# Reshaping a nanobody's interface with the right origin-binding protein

Target, the right origin-binding protein: MMQEEIIHSLTQWINQNLGKQLSIDEVAAKSGYSKWHLQRMFRAVTQQTLGDYIRERRLEMAADALCKTRRPVFDIALQFGYDSQQTFSRVFRRQFDQTPTAYRQAMRSQILRGSSAPRHESARGERHTPLASGIL

Starting nanobody: EVQLVESGGGLVQPGGSLTLSCAASGFTIYPYSMAWYRQAPGKKRELVAGILFFDLTIYDDSVKGRFTISRDNAKNSVYLQMNSLRAEDTAVYYCARFPFSILNEDNAVWGQGTLVTVSS

A model of the two together, with the target as the first chain:
Amino acid sequence: MMQEEIIHSLTQWINQNLGKQLSIDEVAAKSGYSKWHLQRMFRAVTQQTLGDYIRERRLEMAADALCKTRRPVFDIALQFGYDSQQTFSRVFRRQFDQTPTAYRQAMRSQILRGSSAPRHESARGERHTPLASGIL
Amino acid sequence: EVQLVESGGGLVQPGGSLTLSCAASGFTIYPYSMAWYRQAPGKKRELVAGILFFDLTIYDDSVKGRFTISRDNAKNSVYLQMNSLRAEDTAVYYCARFPFSILNEDNAVWGQGTLVTVSS
Repeated sequence: MMQEEIIHSLTQWINQNLGKQLSIDEVAAKSGYSKWHLQRMFRAVTQQTLGDYIRERRLEMAADALCKTRRPVFDIALQFGYDSQQTFSRVFRRQFDQTPTAYRQAMRSQILRGSSAPRHESARGERHTPLASGIL
Repeated sequence: EVQLVESGGGLVQPGGSLTLSCAASGFTIYPYSMAWYRQAPGKKRELVAGILFFDLTIYDDSVKGRFTISRDNAKNSVYLQMNSLRAEDTAVYYCARFPFSILNEDNAVWGQGTLVTVSS
């Protein structure tokens, strides 16, 4: 209970500080625990490592930038510490199941007001049985 | 056990309003991305509105200005306020939780849906 409260408070602080470079040393200093003790507590409460948590949240910032701006994908990759677009695309795709370019294209028609870009038609080979529910 | 339960659907006249609710249990909705999808008879399921990790909201063009997605972390719930309803809004509305991309339907946890019927 107290351990959970400490970790939840820490995640809120991390989320508010993602715009800066945020090392595990800085997070440990904020928490008042050693890196080793903090990592154990964090994994026990969240079921993931602190490093994975920070990486995932920073990739969500990159996804936000892809949606809100027209900045080149490479510039966004550099902003988040990747030295190549290929590496950034691989890590981004692992998390979002789409490349940064495909993600941007899919999201643009949902966010950009007045966009006239052609909407994708369904090209998904999604396997499912259509619902037989009535039209009402 | 992870569950999403939608409520608030029903029959409404064109131009009317409804508020859909989605109560989550077995997890906390923050910081997950959450969305409403809908499926009309004979159509594929389509994204209606989403709310992302940074509270970025997105909407399908057909509902912009009429629908508003929101969440209340204290109630562990997501809402869809639907105003100026039209016949073409008739569908089963689904709440979903996504680990990251709200476009990746295969990784989502889905509710059972709530029917909205807009009819005279």

Residues are numbered sequentially along each chain, not by an antibody scheme. All structures and outcomes here are computed, and none has been measured.

The site is largely helical. In the binder's CDR2, F53 and F54 lie on a patch formed by target N15, L18, R57, E60 and M61. In CDR3, F100 rests against target E56, Q95 and F96, while N104 and N107 hydrogen-bond to target D97. In CDR1, Y30 hydrogen-bonds to target N15. Each variant is built on the best design so far and compared with it.

## 1. I102→N

The change I102→N is predicted to be harmful. This CDR3 isoleucine has no lasting contact with the target, yet with a polar asparagine in its place the nanobody cannot be positioned reliably. The contacts do not explain the result, and the starting design stays.

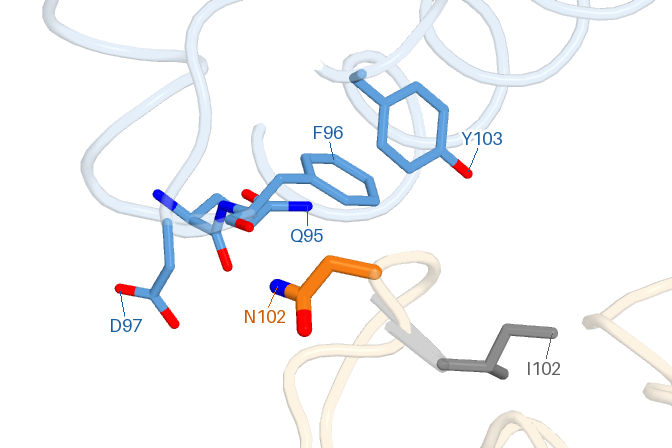
I102→N overlaid on the earlier pose, with the old side chain gray, the new one orange and target Q95, F96, D97 and Y103 blue. The close-ups each come from a single predicted structure, whose polar contacts are dashed; the text goes by what most predictions agree on, which may be fewer bonds.

## 2. L103→W/E105→T

L103→W/E105→T gives a poorer predicted binder. Binder L103 originally leans on target M107, while E105 has no regular partner. The variant's placement is uncertain. Tryptophan may be too bulky for the leucine's space, but its effect cannot be separated from the threonine's.

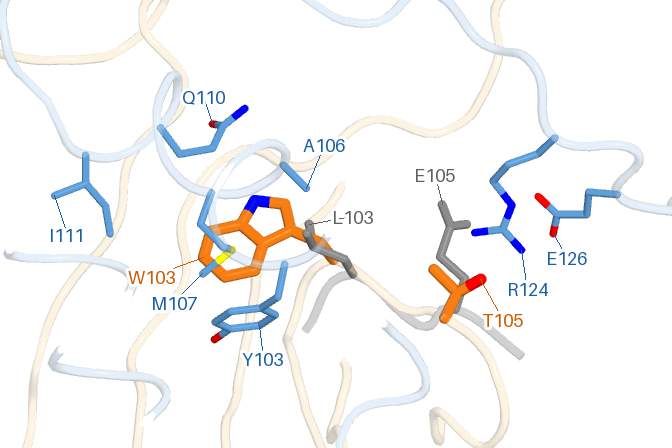
L103→W/E105→T overlaid on the earlier pose, near target A106, M107, Q110 and I111.

## 3. F53→Y/L56→K

Together, F53→Y/L56→K are predicted to be damaging. Binder F53 sits against target N15, R57 and E60, and binder L56 against target C67 and K68, but the variant finds no dependable fit. The new lysine might be repelled by K68, or the tyrosine hydroxyl might be hard to accommodate.

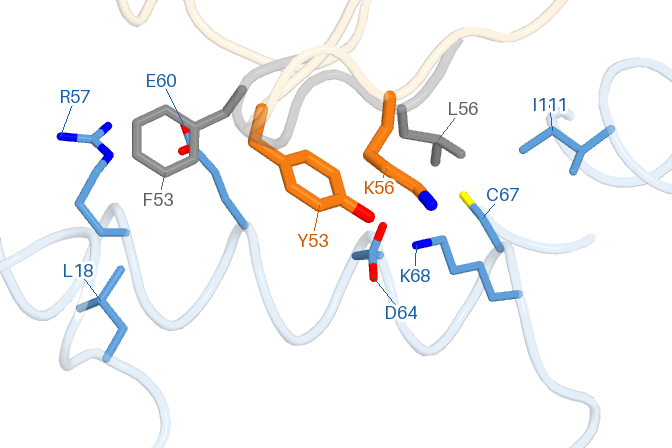
F53→Y/L56→K on the earlier pose, with target R57, E60, C67 and K68.

## 4. I58→R/E105→R

The variant I58→R/E105→R is a poorer predicted binder. Binder I58 makes a nonpolar contact with target M107 and I111, which a charged arginine would plausibly suit less well. However, the charge at binder position 105 reverses too, and the modelled complex is too uncertain to show new contacts.

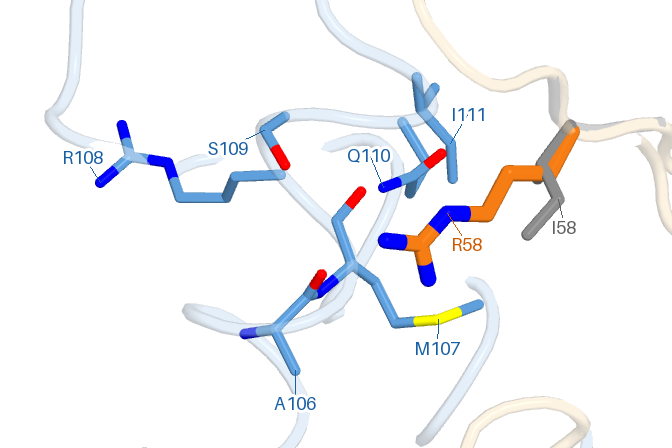
I58→R superimposed on the earlier pose, beside target M107, Q110 and I111.

## 5. L56→Y

On its own, L56→Y is predicted to be harmful. The leucine's contact with target C67 and K68 gives way to an ill-defined binding mode. Because nothing else changes, this suggests that a large aromatic ring fits poorly here.

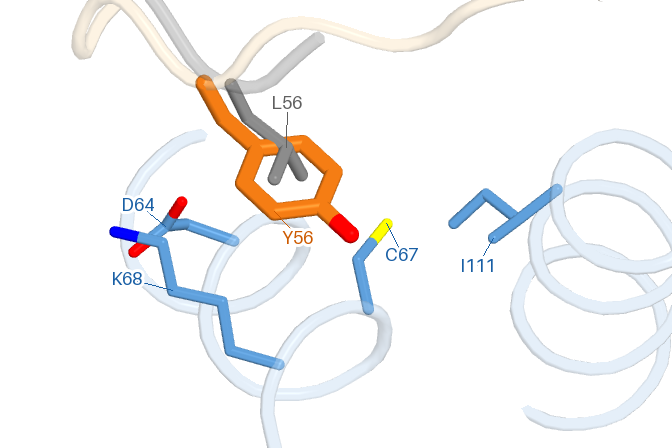
L56→Y beside target D64, C67, K68 and I111.

## 6. F53→E/E105→D

F53→E/E105→D is predicted to be damaging, so the starting design remains the best so far. Glutamate removes the ring that covers target N15, R57 and E60, and no convincing arrangement emerges. Lost packing or repulsion from E60 could be responsible, although shortening binder E105 may also matter.

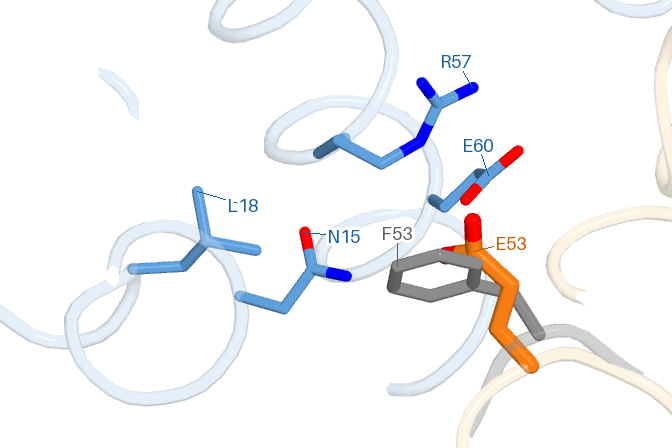
F53→E on the earlier pose, among target N15, L18, R57 and E60.

## 7. Y30→W/P31→L

With Y30→W/P31→L, the nanobody is a far better predicted binder. The tyrosine's hydrogen bond to target N15 is replaced by tryptophan lying against target H8 and T11. Leucine reaches target T46, whereas proline had no consistent contact, and the nanobody shifts on the site.

The broad indole and the branched leucine probably let CDR1 cover more of the helical surface, and removing proline may also free the backbone. Neither change can be credited alone, and both are carried forward.

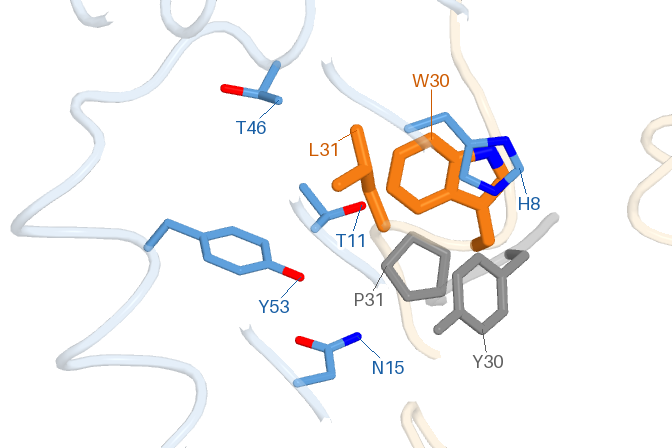
Y30→W/P31→L with target H8, T11, N15, T46 and Y53.

## 8. F54→T/S101→V

The pair F54→T/S101→V is predicted to be very harmful. In the best design so far, binder F54 nestles against target N15, E60 and M61, while binder S101 only grazes target F96, Q98 and Y103. The variant cannot be placed with confidence. Threonine is probably too small to replace the ring, and valine also removes the serine hydroxyl.

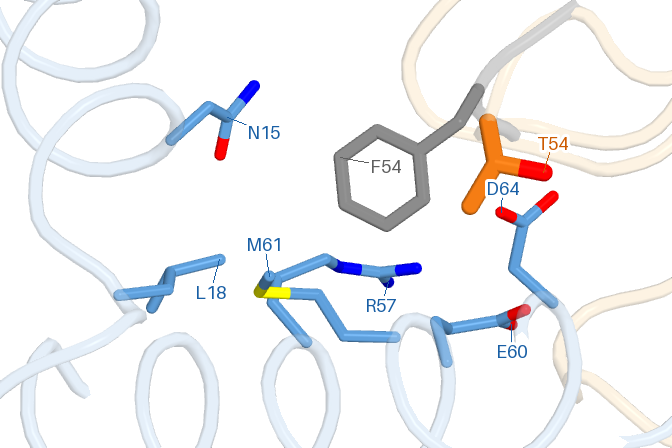
F54→T overlaid on the earlier pose, facing target N15, L18, E60 and M61.

## 9. F54→Y/S101→L

F54→Y/S101→L makes a much poorer predicted binder. Position 54 keeps a ring this time, yet the binding mode again becomes uncertain. The added hydroxyl may be unwelcome near target M61, or leucine may crowd the space around binder S101. This variant and the previous one both make position 101 nonpolar, so neither isolates the role of F54.

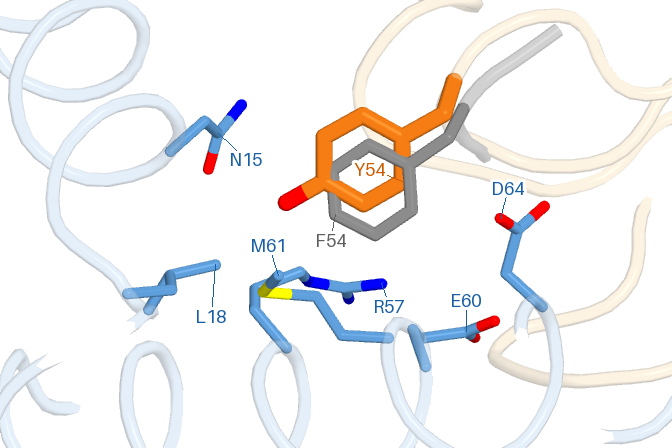
F54→Y on the earlier pose, with target N15, L18, E60 and M61.

## 10. T28→N/W30→Y/Y59→N/S101→I

The combination T28→N/W30→Y/Y59→N/S101→I is predicted to be severely damaging. It removes the tryptophan lying on target H8 and T11, and replaces binder Y59, which contacts target L112 and shares a backbone hydrogen bond with target Q110. The lightly engaged binder T28 and S101 change as well. With no trustworthy geometry for the variant, the cause remains open.

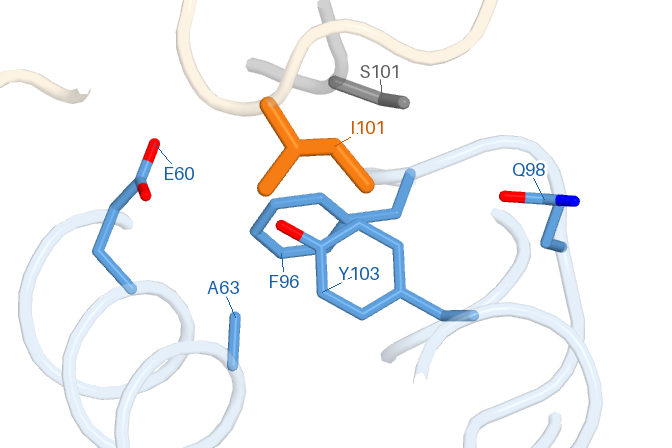
S101→I superimposed on the earlier pose, near target E60, F96, Q98 and Y103.

## 11. N107→D

N107→D alone is predicted to be strongly harmful. In the best design so far, the neutral asparagine just brushes target D97. Aspartate has almost the same shape but puts a negative charge beside that carboxylate, making repulsion the likely cause. Elsewhere, binder L52 loses contact with target M107. Even a marginal contact can thus be sensitive to charge.

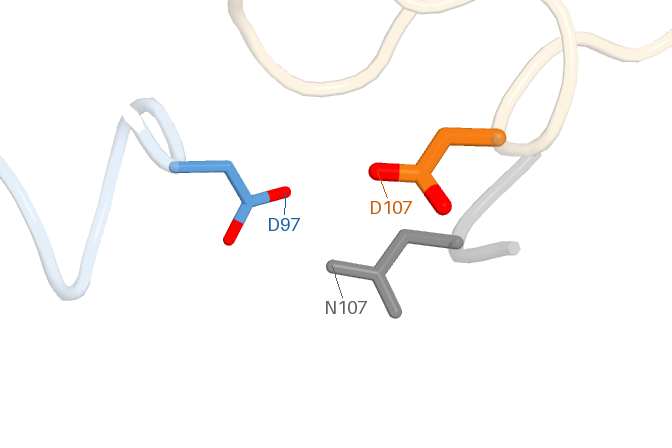
N107→D next to target D97.

## 12. L31→Y/F100→V/S101→L/N107→R

The variant L31→Y/F100→V/S101→L/N107→R is a far poorer predicted binder. It enlarges the residue touching target T46 and removes the ring resting on target E56, Q95 and F96, while adding bulk at binder positions 101 and 107. Arginine could in principle pair with target D97, but the complex is too poorly defined to show this or to single out a cause.

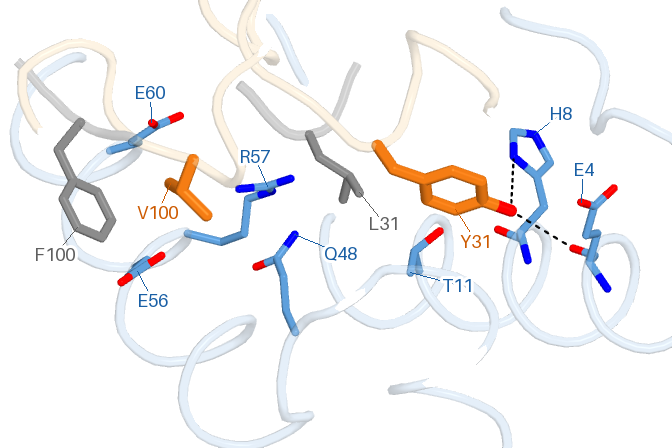
L31→Y/F100→V with target H8, T11, E56, R57 and E60.

## 13. T28→L

T28→L is predicted to be helpful and is carried forward. Threonine skims target E4, and the longer leucine lightly touches both E4 and V45. A little extra nonpolar contact may help, but binder L52 also loses its contact with target M107, so the contacts explain the gain only in part.

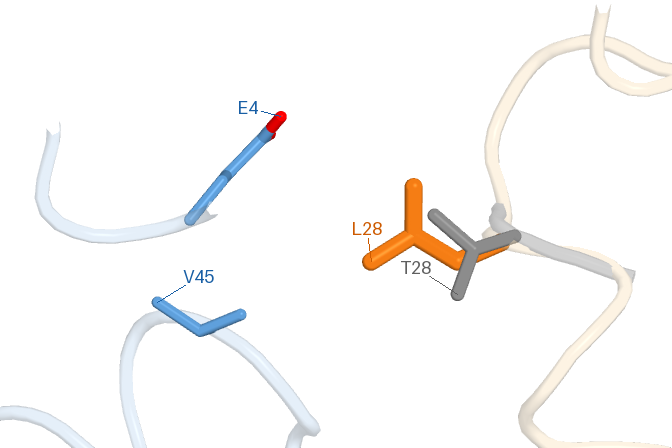
T28→L beside target E4 and V45.

## 14. L103→R

The change L103→R is predicted to be highly damaging. Binder L103 lies against target A106, M107 and Q110, and with arginine the nanobody has no reliable placement. A long, charged side chain is probably a poor match for this partly nonpolar stretch of helix.

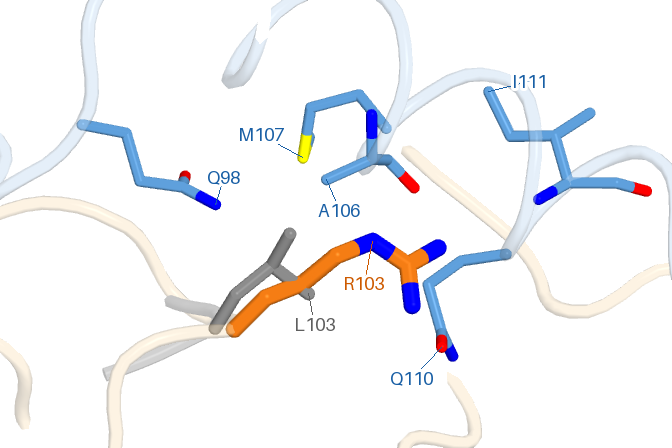
L103→R overlaid on the earlier pose, near target A106, M107, Q110 and I111.

## 15. L56→S/I102→N/E105→P/D106→A

L56→S/I102→N/E105→P/D106→A is predicted to be advantageous, and the whole set is kept. Where leucine rested on target C67 and K68, serine hydrogen-bonds to target D64 and K68. Previously unengaged CDR3 positions join in: N102 lies against target F96 and hydrogen-bonds to its backbone, and P105 meets target A132. Binder position 106 still has no steady partner.

The nanobody also moves. Its W30 gains contact with target I7, and its S101 forms backbone and side-chain hydrogen bonds to target E60. In exchange, binder L47 and L103 leave target Q110 and M107 respectively, and binder D60 loses its salt bridge to target R113.

The new polar contacts may outweigh these losses, though no single change can claim the gain. I102→N alone was predicted to be harmful in the starting design, so its effect may depend on its surroundings.

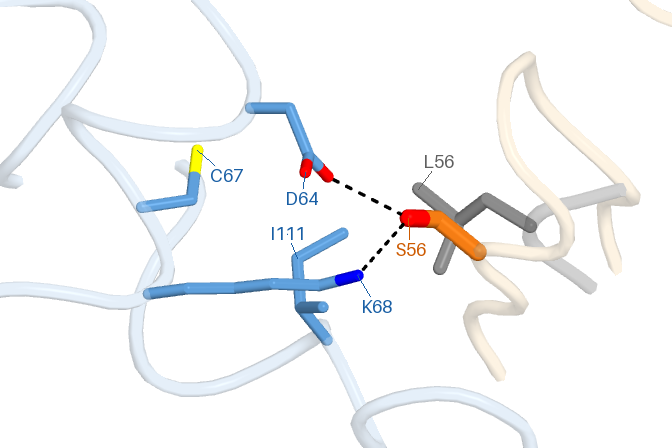
L56→S with target D64, C67, K68 and I111.

## 16. S56→G

S56→G yields a poorer predicted binder, so serine stays. Glycine has no hydroxyl, and the hydrogen bonds to target D64 and K68 disappear. The nanobody shifts and its N102 picks up contact with target Y103, apparently without making up the loss. This single change supports a real contribution from the serine's hydrogen bonds in the model.

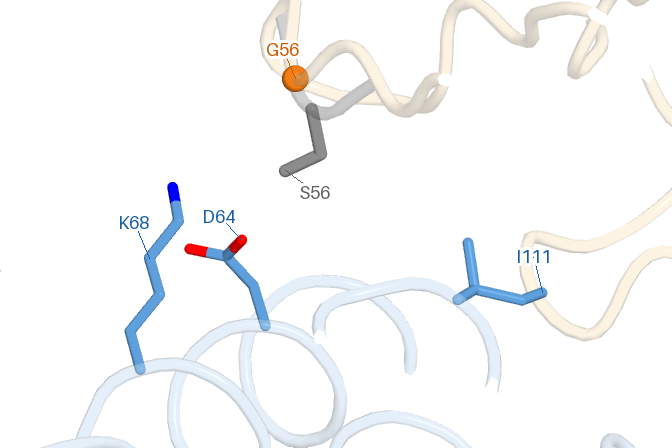
S56→G near target D64, K68 and I111.

## 17. L28→N/S101→N

L28→N/S101→N is predicted to be very damaging and is not kept. Binder L28, by now settled against target E4, becomes an asparagine that only brushes target E4 and V45. Binder N101 still touches target E60 and keeps the backbone hydrogen bond, but lacks the serine's side-chain bond.

As the pose changes, binder S56 loses its bond to target D64 and binder F100 leaves target F96. The larger amide at position 101 may displace its neighbours, although position 28 could contribute too.

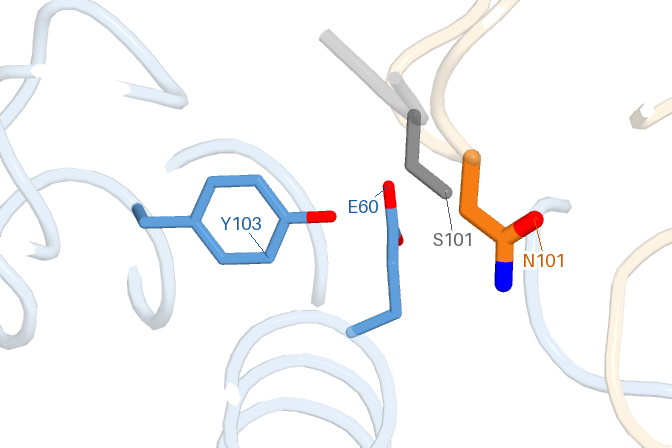
S101→N beside target E60 and Y103.

## What the target wants from a binder

The best design overall is variant 15, a far better predicted binder than the start, with a confidently modelled interface. It carries T28→L/Y30→W/P31→L/L56→S/I102→N/E105→P/D106→A.

Final sequence: EVQLVESGGGLVQPGGSLTLSCAASGFLIWLYSMAWYRQAPGKKRELVAGILFFDSTIYDDSVKGRFTISRDNAKNSVYLQMNSLRAEDTAVYYCARFPFSNLNPANAVWGQGTLVTVSS

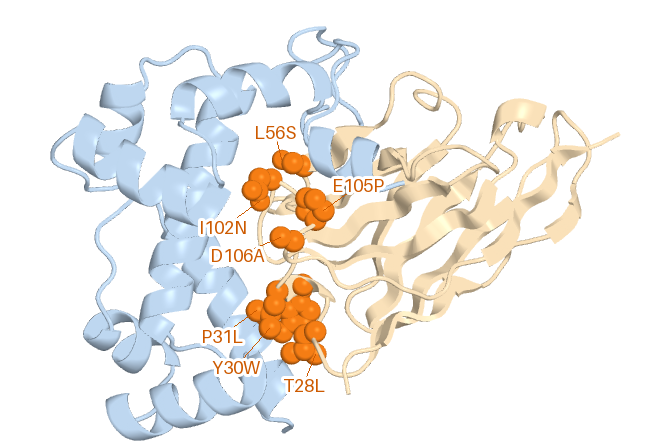
The whole final complex, with the target pale blue, the binder pale orange and the side chains that differ from the start as orange spheres.

In CDR1, the predictions favor sizeable nonpolar side chains: L28 against target E4, W30 across target I7, H8 and T11, and L31 on target T46 and Y53, with its backbone bonded to target R57. The evidence for W30 and L31 comes as a pair.

In CDR2, they favor keeping F53 and F54 over the patch around target R57, E60 and M61, and I58 against target Q110 and I111, although none of these was changed alone. Binder position 56 appears to suit a small hydrogen-bonding residue facing target D64 and K68.

In CDR3, the favored design combines an aromatic F100 near target F96 with compact polar residues: S101 bonds to target E60, N102 to the backbone of target F96, and N104 to target D97. Binder P105 adds contact with target A132.

The clearest things to avoid, according to single-change predictions, are a negative charge at binder position 107, arginine at 103, and tyrosine or glycine at 56. Every variant that replaces binder S101 is also a much poorer predicted binder, though always alongside other changes, so keeping serine there is the cautious choice.